The target was the TF-B3 domain-containing protein from Populus tomentosa.

Target sequence: MMGEKKSRRKKRRSTRLPSHQSLASPEQPERAARLRLQLPAMEIFTKQLNSIDIERGLVLPPDSKLESLPPFHGARTIVLSTMVDVQSAAGITTLPGVEPVPIHCSTRSGNLAFTRGWLGIARYAGLGSGDIVTFYQEVNGGAQYKMIVRSVG

Starting minibinder: LFTSELAERLYRELSPEDRREAEREARELAAKDGEDEDEAYREFLTLQTQFIWRRRRARAAAQ

Predicted starting complex, target first:
């Protein structure tokens, strides 16, 4: 994705079968670098919580972008360094994160779930069924992930 | 006892009652951990300490 100029150089010689393709080229590194410079939050999932998520562990939705998680490399659990904000229903941060939380992610009965770390967040934020969690890949400071928990009530 | 120097300092600022609450909450959460209860306790105590301290600050500011 580059040169929006067409023309000039242009372009129209259809020599540019742009871009969509996984060519063996440096395009992938450049794309990754540009995304990092723009610092977009890469949403991994959003979920409306149920009582099981709060009491036993947050089960990741099936449409979660699992490619954004580190590989397990044969381990049963990976640890996700996560900055956590608690927000009100209006979207105002009421308990901002000050330090990364180590959130454990493991397989339970064939599903991925957040367990240790998450259960403490759920407890201290007073989360209830119906509250919303959004989890992002966001590289900043000492954390590689961001979580926003939002009370809807 | 803690995984964060900040939380350790905040813990020392808590009242004895609030320290007991942080420990009780952390023990309850760690007991549910299926991997390493002692490690989980340290992580939960770190989190619960920060939560209780911030709640105290928020309540004091509202008065």
């Amino acid at each position: 994705m580059m040169g929006e100029k067409k023309s000039r150089r242009k372009k129209r010689r259809s020599t540019r079968l742009p871009s969509h393709q996984s060519l063996a080229s440096p395009e992938q590194p450049e794309r990754a670098a540009r995304l990092r410079l723009q610092l977009p939050a890469m949403e991994i999932f959003t979920k409306q919580l149920n009582s099981i998520d709060i009491e036993r562990g947050l089960v990741l939705p099936p449409d979660s972008k699992l490619e954004s998680l580190p590989p397990f490399h044969g381990a049963r659990t990976i640890v996700l360094s996560t900055m956590v904000d608690v927000q009100s229903a209006a979207g105002i941060t009421t308990l901002p994160g000050v330090e990364p939380v180590p959130i454990h992610c493991s397989t339970r009965s064939g599903n991925l779930a957040f367990t240790r770390g998450w259960l403490g967040i759920a407890r201290y934020a007073g989360l209830g069924s119906g509250d919303i969690v959004t989890f992002y890949q966001e590289v900043n400071g000492g954390a590689q992930y961001k979580m926003i928990v939002r009370s809807v009530g | 006892l803690f995984t964060s120097e900040l939380a350790e300092r905040l813990y020392r600022e808590l009242s004895p009652e609030d320290r007991r609450e942080a420990e009780r909450e952390a023990r309850e959460l760690a007991a549910k951990d299926g991997e390493d209860e002692d490690e989980a306790y340290r992580e939960f105590l770190t989190l619960q300490t920060q939560f209780i301290w911030r709640r105290r600050r928020a309540r004091a500011a509202a008065q």

All structures and binding outcomes described here were computational predictions, and none was measured.

The first variant changed binder Glu28 to Tyr, Glu43 to Arg and Phe51 to Trp, and was inferior to the starting design by the score. Glu28, on the second helix, had formed a salt bridge with target Arg123. On the third helix, Glu43 had paired with target Arg116 and Phe51 had packed against target Tyr124. The variant had no reliable pose. Removing two acids from beside arginines looked costly, but the three replacements could not be judged separately.

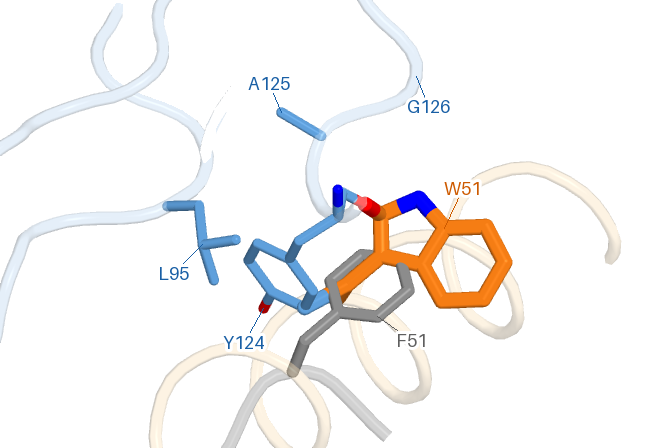
Binder Phe51 to Trp near target Leu95 and Tyr124, with the old side chain gray, the new one orange and target residues blue. These views use one predicted model apiece and draw its polar contacts as dashes; the text follows the consensus of the predictions, so the two can differ.

Binder Glu43 to Met, on its own, also scored as inferior to the start. No binding mode emerged with confidence. Methionine has a similar reach to glutamate but no charge, so the lost salt bridge to target Arg116 was a likely cause.

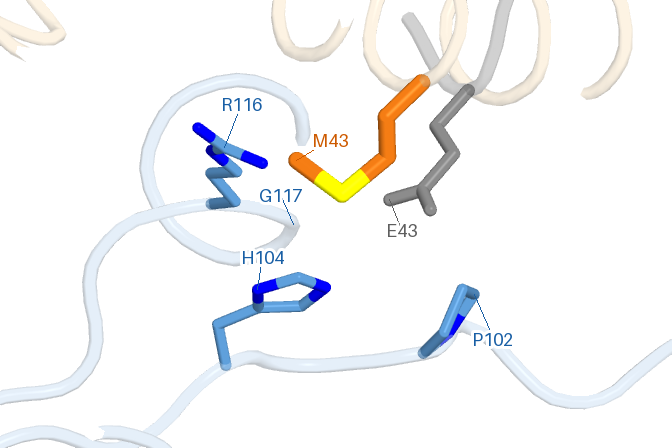
Binder Glu43 to Met, with target His104 and Arg116.

Changing binder Phe51 to Tyr gave an inferior score, and the starting design remained the running best. The ring that had rested on target Tyr124 gained only a hydroxyl, yet the binder's placement became uncertain. A polar tip may have been hard to accommodate on this largely nonpolar surface.

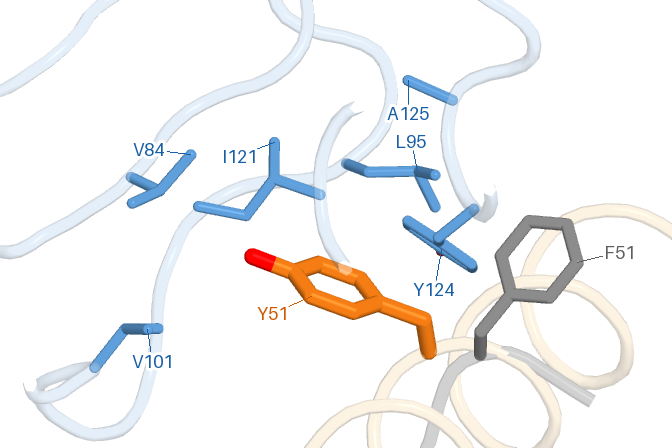
Binder Phe51 to Tyr among target Leu95, Val101, Ile121 and Tyr124.

Binder Gln48 to Trp, on the third helix, was superior by the score and became the running best. The glutamine had only grazed Gly120 and Tyr124 on a target helix, whereas the tryptophan packed against Arg123 and Tyr124. A broad indole suits both an aromatic neighbour and the flat face of an arginine. That packing apparently outweighed two lost contacts, binder Phe44 with target Leu119 and binder Arg54 with target Val98.

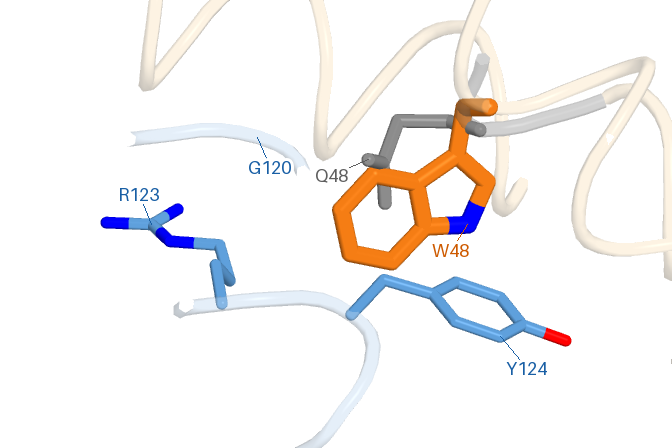
Binder Gln48 to Trp beside target Gly120, Arg123 and Tyr124.

On that background, binder Glu43 to Asn, Phe51 to Val and Arg55 to Tyr together scored as greatly inferior. In the running best, Glu43 hydrogen-bonded to target His104 as well as pairing with Arg116. Phe51 packed on target Ile121 and Tyr124, with a backbone hydrogen bond to the latter, while Arg55 hardly reached Tyr124. The variant could not be placed reliably. Lost charge at 43 and lost bulk at 51 were both plausible causes.

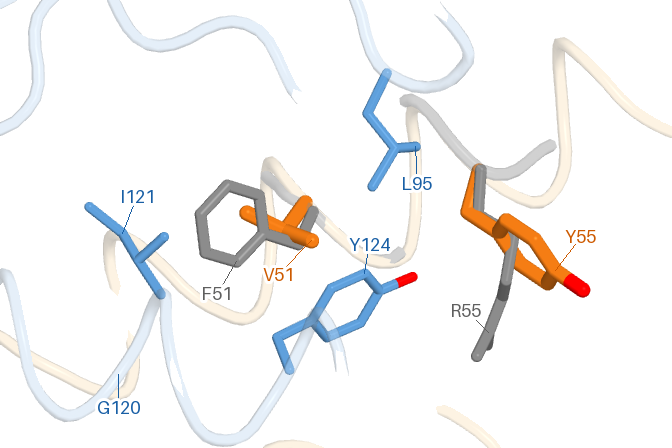
Binder Phe51 to Val and Arg55 to Tyr, laid onto the earlier pose near target Ile121 and Tyr124.

Binder Leu29 to Tyr was also far inferior by the score. From the second helix, the leucine had packed against target Leu119 and Arg123. The tyrosine variant yielded no trustworthy complex, and I suspected that a long, rigid ring fitted poorly where leucine had lain against the target helix.

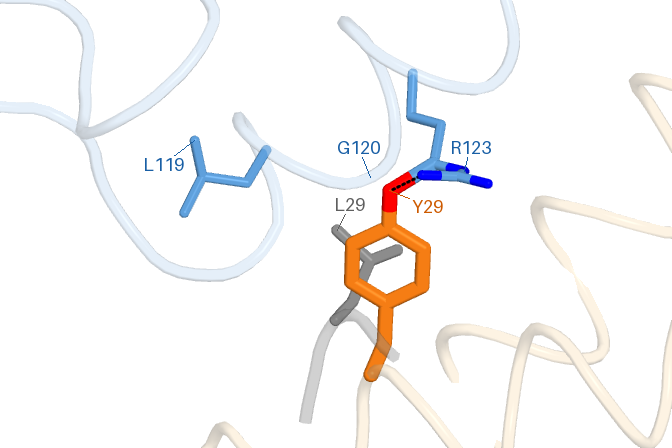
Binder Leu29 to Tyr, with target Leu119, Gly120 and Arg123.

With binder Arg54 to Asp, the score was far superior, and this replacement joined Trp48 in the running best. The arginine, late in the third helix, had lain against target Leu95 and Pro96. Aspartate kept the Pro96 contact and hydrogen-bonded to the backbone of Gly97 in the same loop. Binder Leu47 and Gln50 also came to pack on Pro96, although binder Glu35 lost a salt bridge to target Arg76. The shorter side chain may have let the helix settle more snugly against the loop.

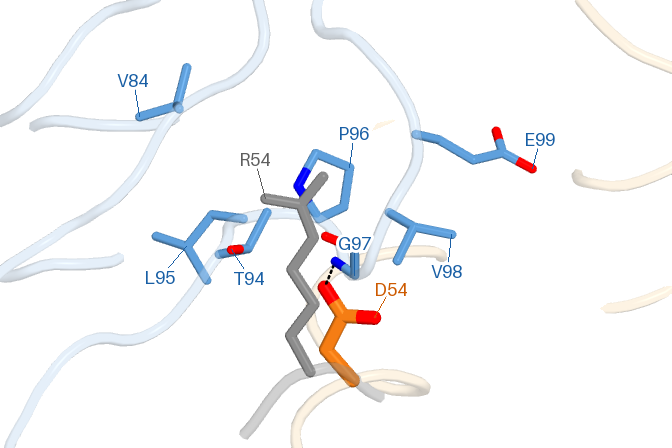
Binder Arg54 to Asp beside target Leu95, Pro96 and Gly97.

Binder Asp36 to Leu proved greatly inferior to the new running best by the score, with no dependable pose. The aspartate sat in the loop before the third helix and had only brushed target Arg116, so its contacts did not explain the loss. It may have helped shape the loop or contributed to its negative charge.

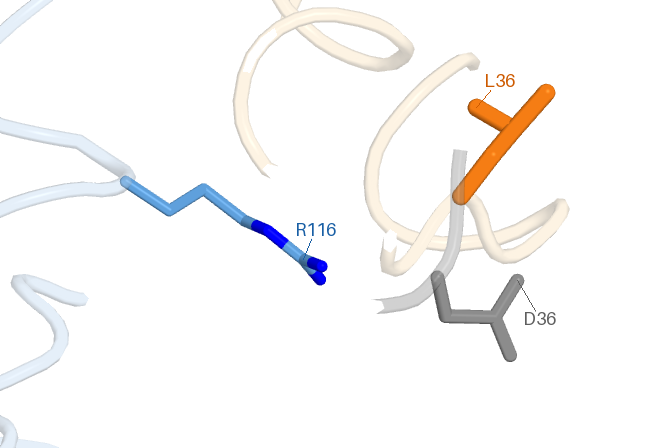
Binder Asp36 to Leu near target Arg116.

Combining binder Glu25 to Asp, Glu43 to Asp and Phe51 to Tyr produced a far inferior score. The binder shifted on the target. Asp25, a methylene shorter than before, lost the salt bridge to target Arg123, while Asp43 kept its pairing with Arg116 but lost His104. Phe51 had contacted target Leu95, Pro96, Gly120, Ile121 and Tyr124, whereas Tyr51 packed on Leu95, Val101 and Ile121. Binder Leu29 and Phe44 gained contacts with target Tyr124, and Leu47 with Ile121, but Trp48 left Arg123 and both Leu47 and Gln50 left Pro96. Three conservative replacements had together rearranged the interface.

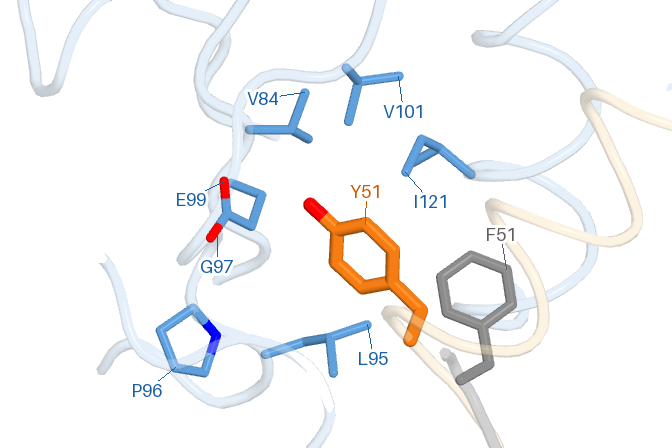
Binder Phe51 to Tyr near target Leu95, Val101 and Ile121, with the old binder laid onto the new pose.

A variant with binder Leu29 to Ile, Glu43 to Arg and Phe51 to Tyr likewise ranked as far inferior by the score. Its position on the target was unresolved. Isoleucine moved the branch point of a side chain that had packed on target Leu119, Gly120 and Arg123, and arginine put a like charge beside target Arg116. Tyr51 had already fared poorly alone, so the result said little about isoleucine itself.

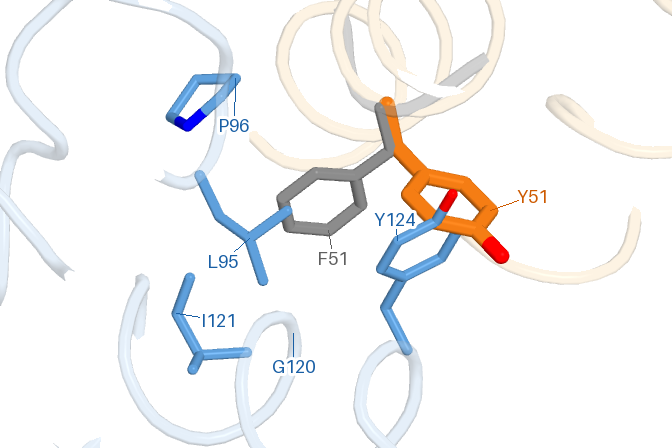
Binder Phe51 to Tyr, laid onto the earlier pose among target Leu95, Pro96, Ile121 and Tyr124.

Binder Glu28 to Gln, Glu39 to Gln and Arg55 to Asn were jointly inferior by the score. Gln28 kept a hydrogen bond to target Arg123 in place of the salt bridge, Gln39 nearly lost touch with target Arg116, and Asn55 made only glancing contacts. Binder Phe51, Asp54 and Ala58 gained packing on target Val101, Val98 and Pro96, respectively. However, binder Leu47 and Gln50 lost Pro96, and Gln50 lost its hydrogen bond to target Glu99. The amides were probably weak substitutes for the acids, though neither was tested alone.

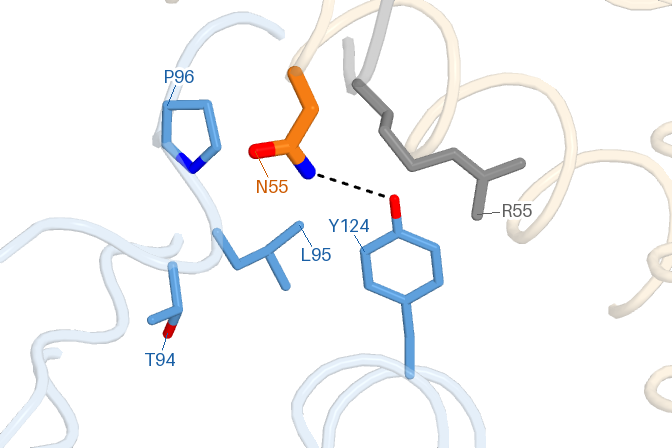
Binder Arg55 to Asn near target Thr94, Leu95, Pro96 and Tyr124.

The score was far inferior for binder Asp33 to Thr, Gln50 to Asn and Phe51 to Arg, and no convincing pose was found. Threonine could not reproduce Asp33's salt bridge to target Arg116. Asparagine shortened the side chain that had reached target Pro96 and Glu99, and arginine brought a charge into the nonpolar patch around Phe51. Any of these could have contributed.

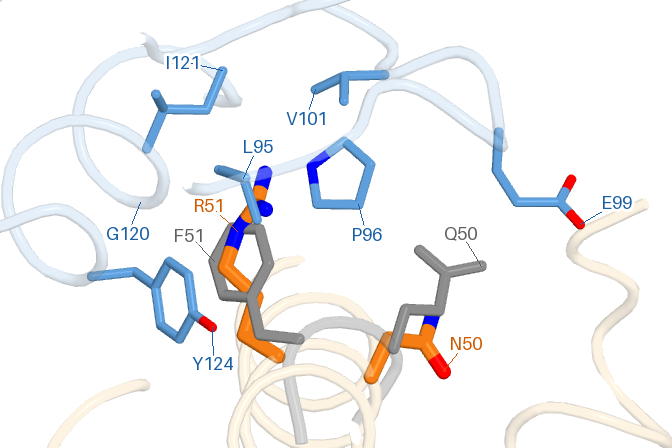
Binder Phe51 to Arg and Gln50 to Asn, with target Leu95, Pro96, Glu99 and Tyr124.

Binder Asp33 to Gln alone was greatly inferior by the score. From the loop after the second helix, aspartate had paired with target Arg116, but glutamine merely skimmed Arg116 and Leu119. Binder Glu39 also stopped packing on Arg116, and a restored salt bridge between binder Glu35 and target Arg76 did not compensate. Arg116 appeared to need this acid despite having others nearby.

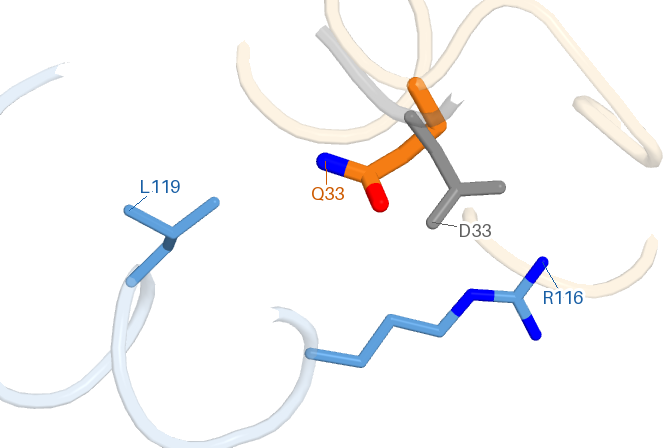
Binder Asp33 to Gln beside target Arg116 and Leu119.

Binder Leu6 to Arg, Phe44 to Tyr and Ala58 to Arg together earned a superior score, and all three were carried into the running best. On the first helix, Arg6 formed a salt bridge with target Glu99, which leucine had scarcely touched. Tyr44 kept the packing on target Arg116 and Gly120 and added Gly117, including a hydrogen bond to its backbone. Ala58 had made no consistent contact, but Arg58 packed on target Thr93 and hydrogen-bonded to the backbone of Thr94. Each replacement added a polar interaction, and the credit could not be divided among them.

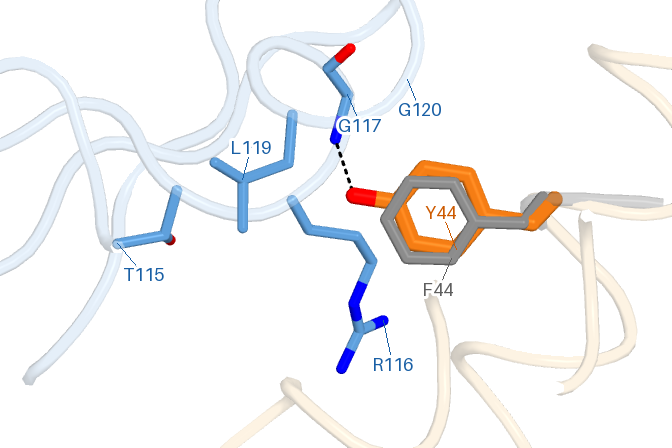
Binder Phe44 to Tyr against target Arg116, Gly117 and Gly120.

Binder Gln50 to Arg was about level with the running best by the score and was not kept. Glutamine had packed on target Pro96 and hydrogen-bonded to Glu99. Arginine gave up Pro96 but packed on Glu99, formed a salt bridge with it and hydrogen-bonded to the backbone of Glu99 and Pro100. With binder Arg6 already there, a second positive charge may have added little.

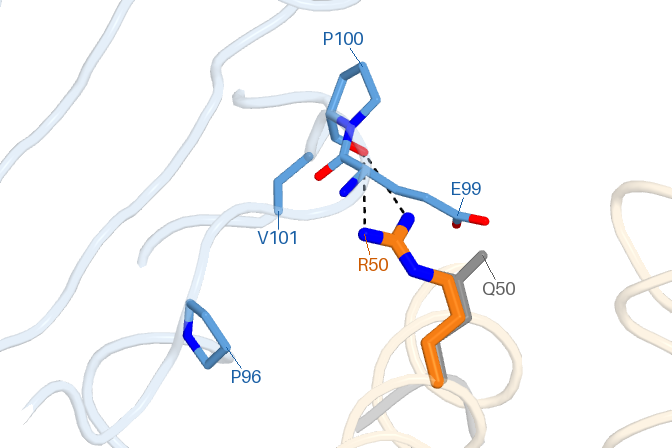
Binder Gln50 to Arg near target Pro96, Glu99 and Pro100.

Binder Phe51 to Met left the score essentially unchanged, so phenylalanine stayed. Methionine packed on target Pro96 and Tyr124 and made a backbone hydrogen bond to Tyr124, but lost Leu95, Gly120 and Ile121. Its tolerance suggested that a sizeable nonpolar side chain mattered more here than an aromatic ring.

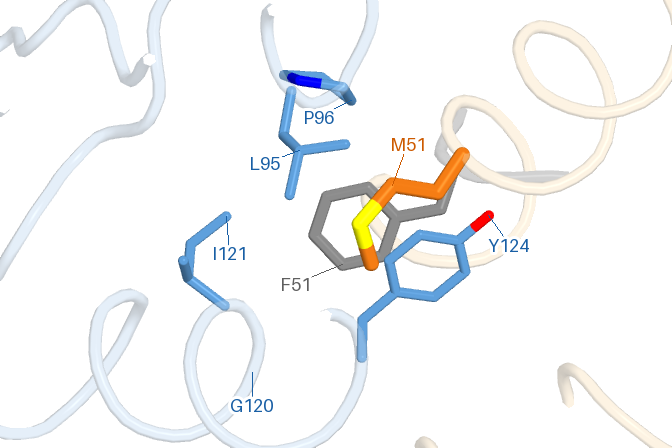
Binder Phe51 to Met among target Leu95, Pro96, Ile121 and Tyr124.

The best design overall carried Leu6 to Arg, Phe44 to Tyr, Gln48 to Trp, Arg54 to Asp and Ala58 to Arg. It was far superior to the start by the score, and its interface was predicted with confidence.

Final minibinder: LFTSERAERLYRELSPEDRREAEREARELAAKDGEDEDEAYREYLTLWTQFIWDRRRRRAAAQ

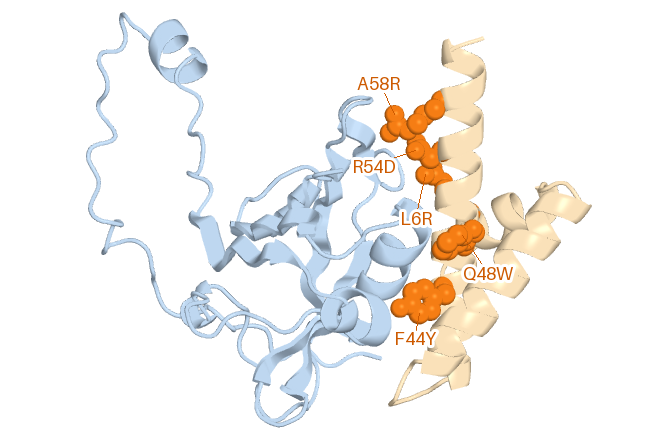
The final complex, with the target pale blue, the binder pale orange and side chains differing from the start as orange spheres.

The predictions favored acids around the target's two arginines: binder Asp33, Glu39 and Glu43 for Arg116, and Glu25 and Glu28 for Arg123. The evidence was clearest at 33 and 43, where single neutral replacements lowered predicted binding. They also favored nonpolar packing along the target helix from Leu119 to Tyr124, with leucine at binder position 29, tryptophan at 48 and phenylalanine or methionine at 51.

Beside the target's Pro96 loop, the models preferred aspartate to arginine at binder position 54, although its hydrogen bond to Gly97 was not seen in the final complex, and accepted glutamine or arginine at 50. Binder Arg6, Tyr44 and Arg58 were favored as a set, reaching target Glu99, Gly117 and Thr94. The changes to avoid, by these predictions, were removing the acids facing the arginines, placing tyrosine at 29 or 51, and exchanging the loop's Asp36 for leucine.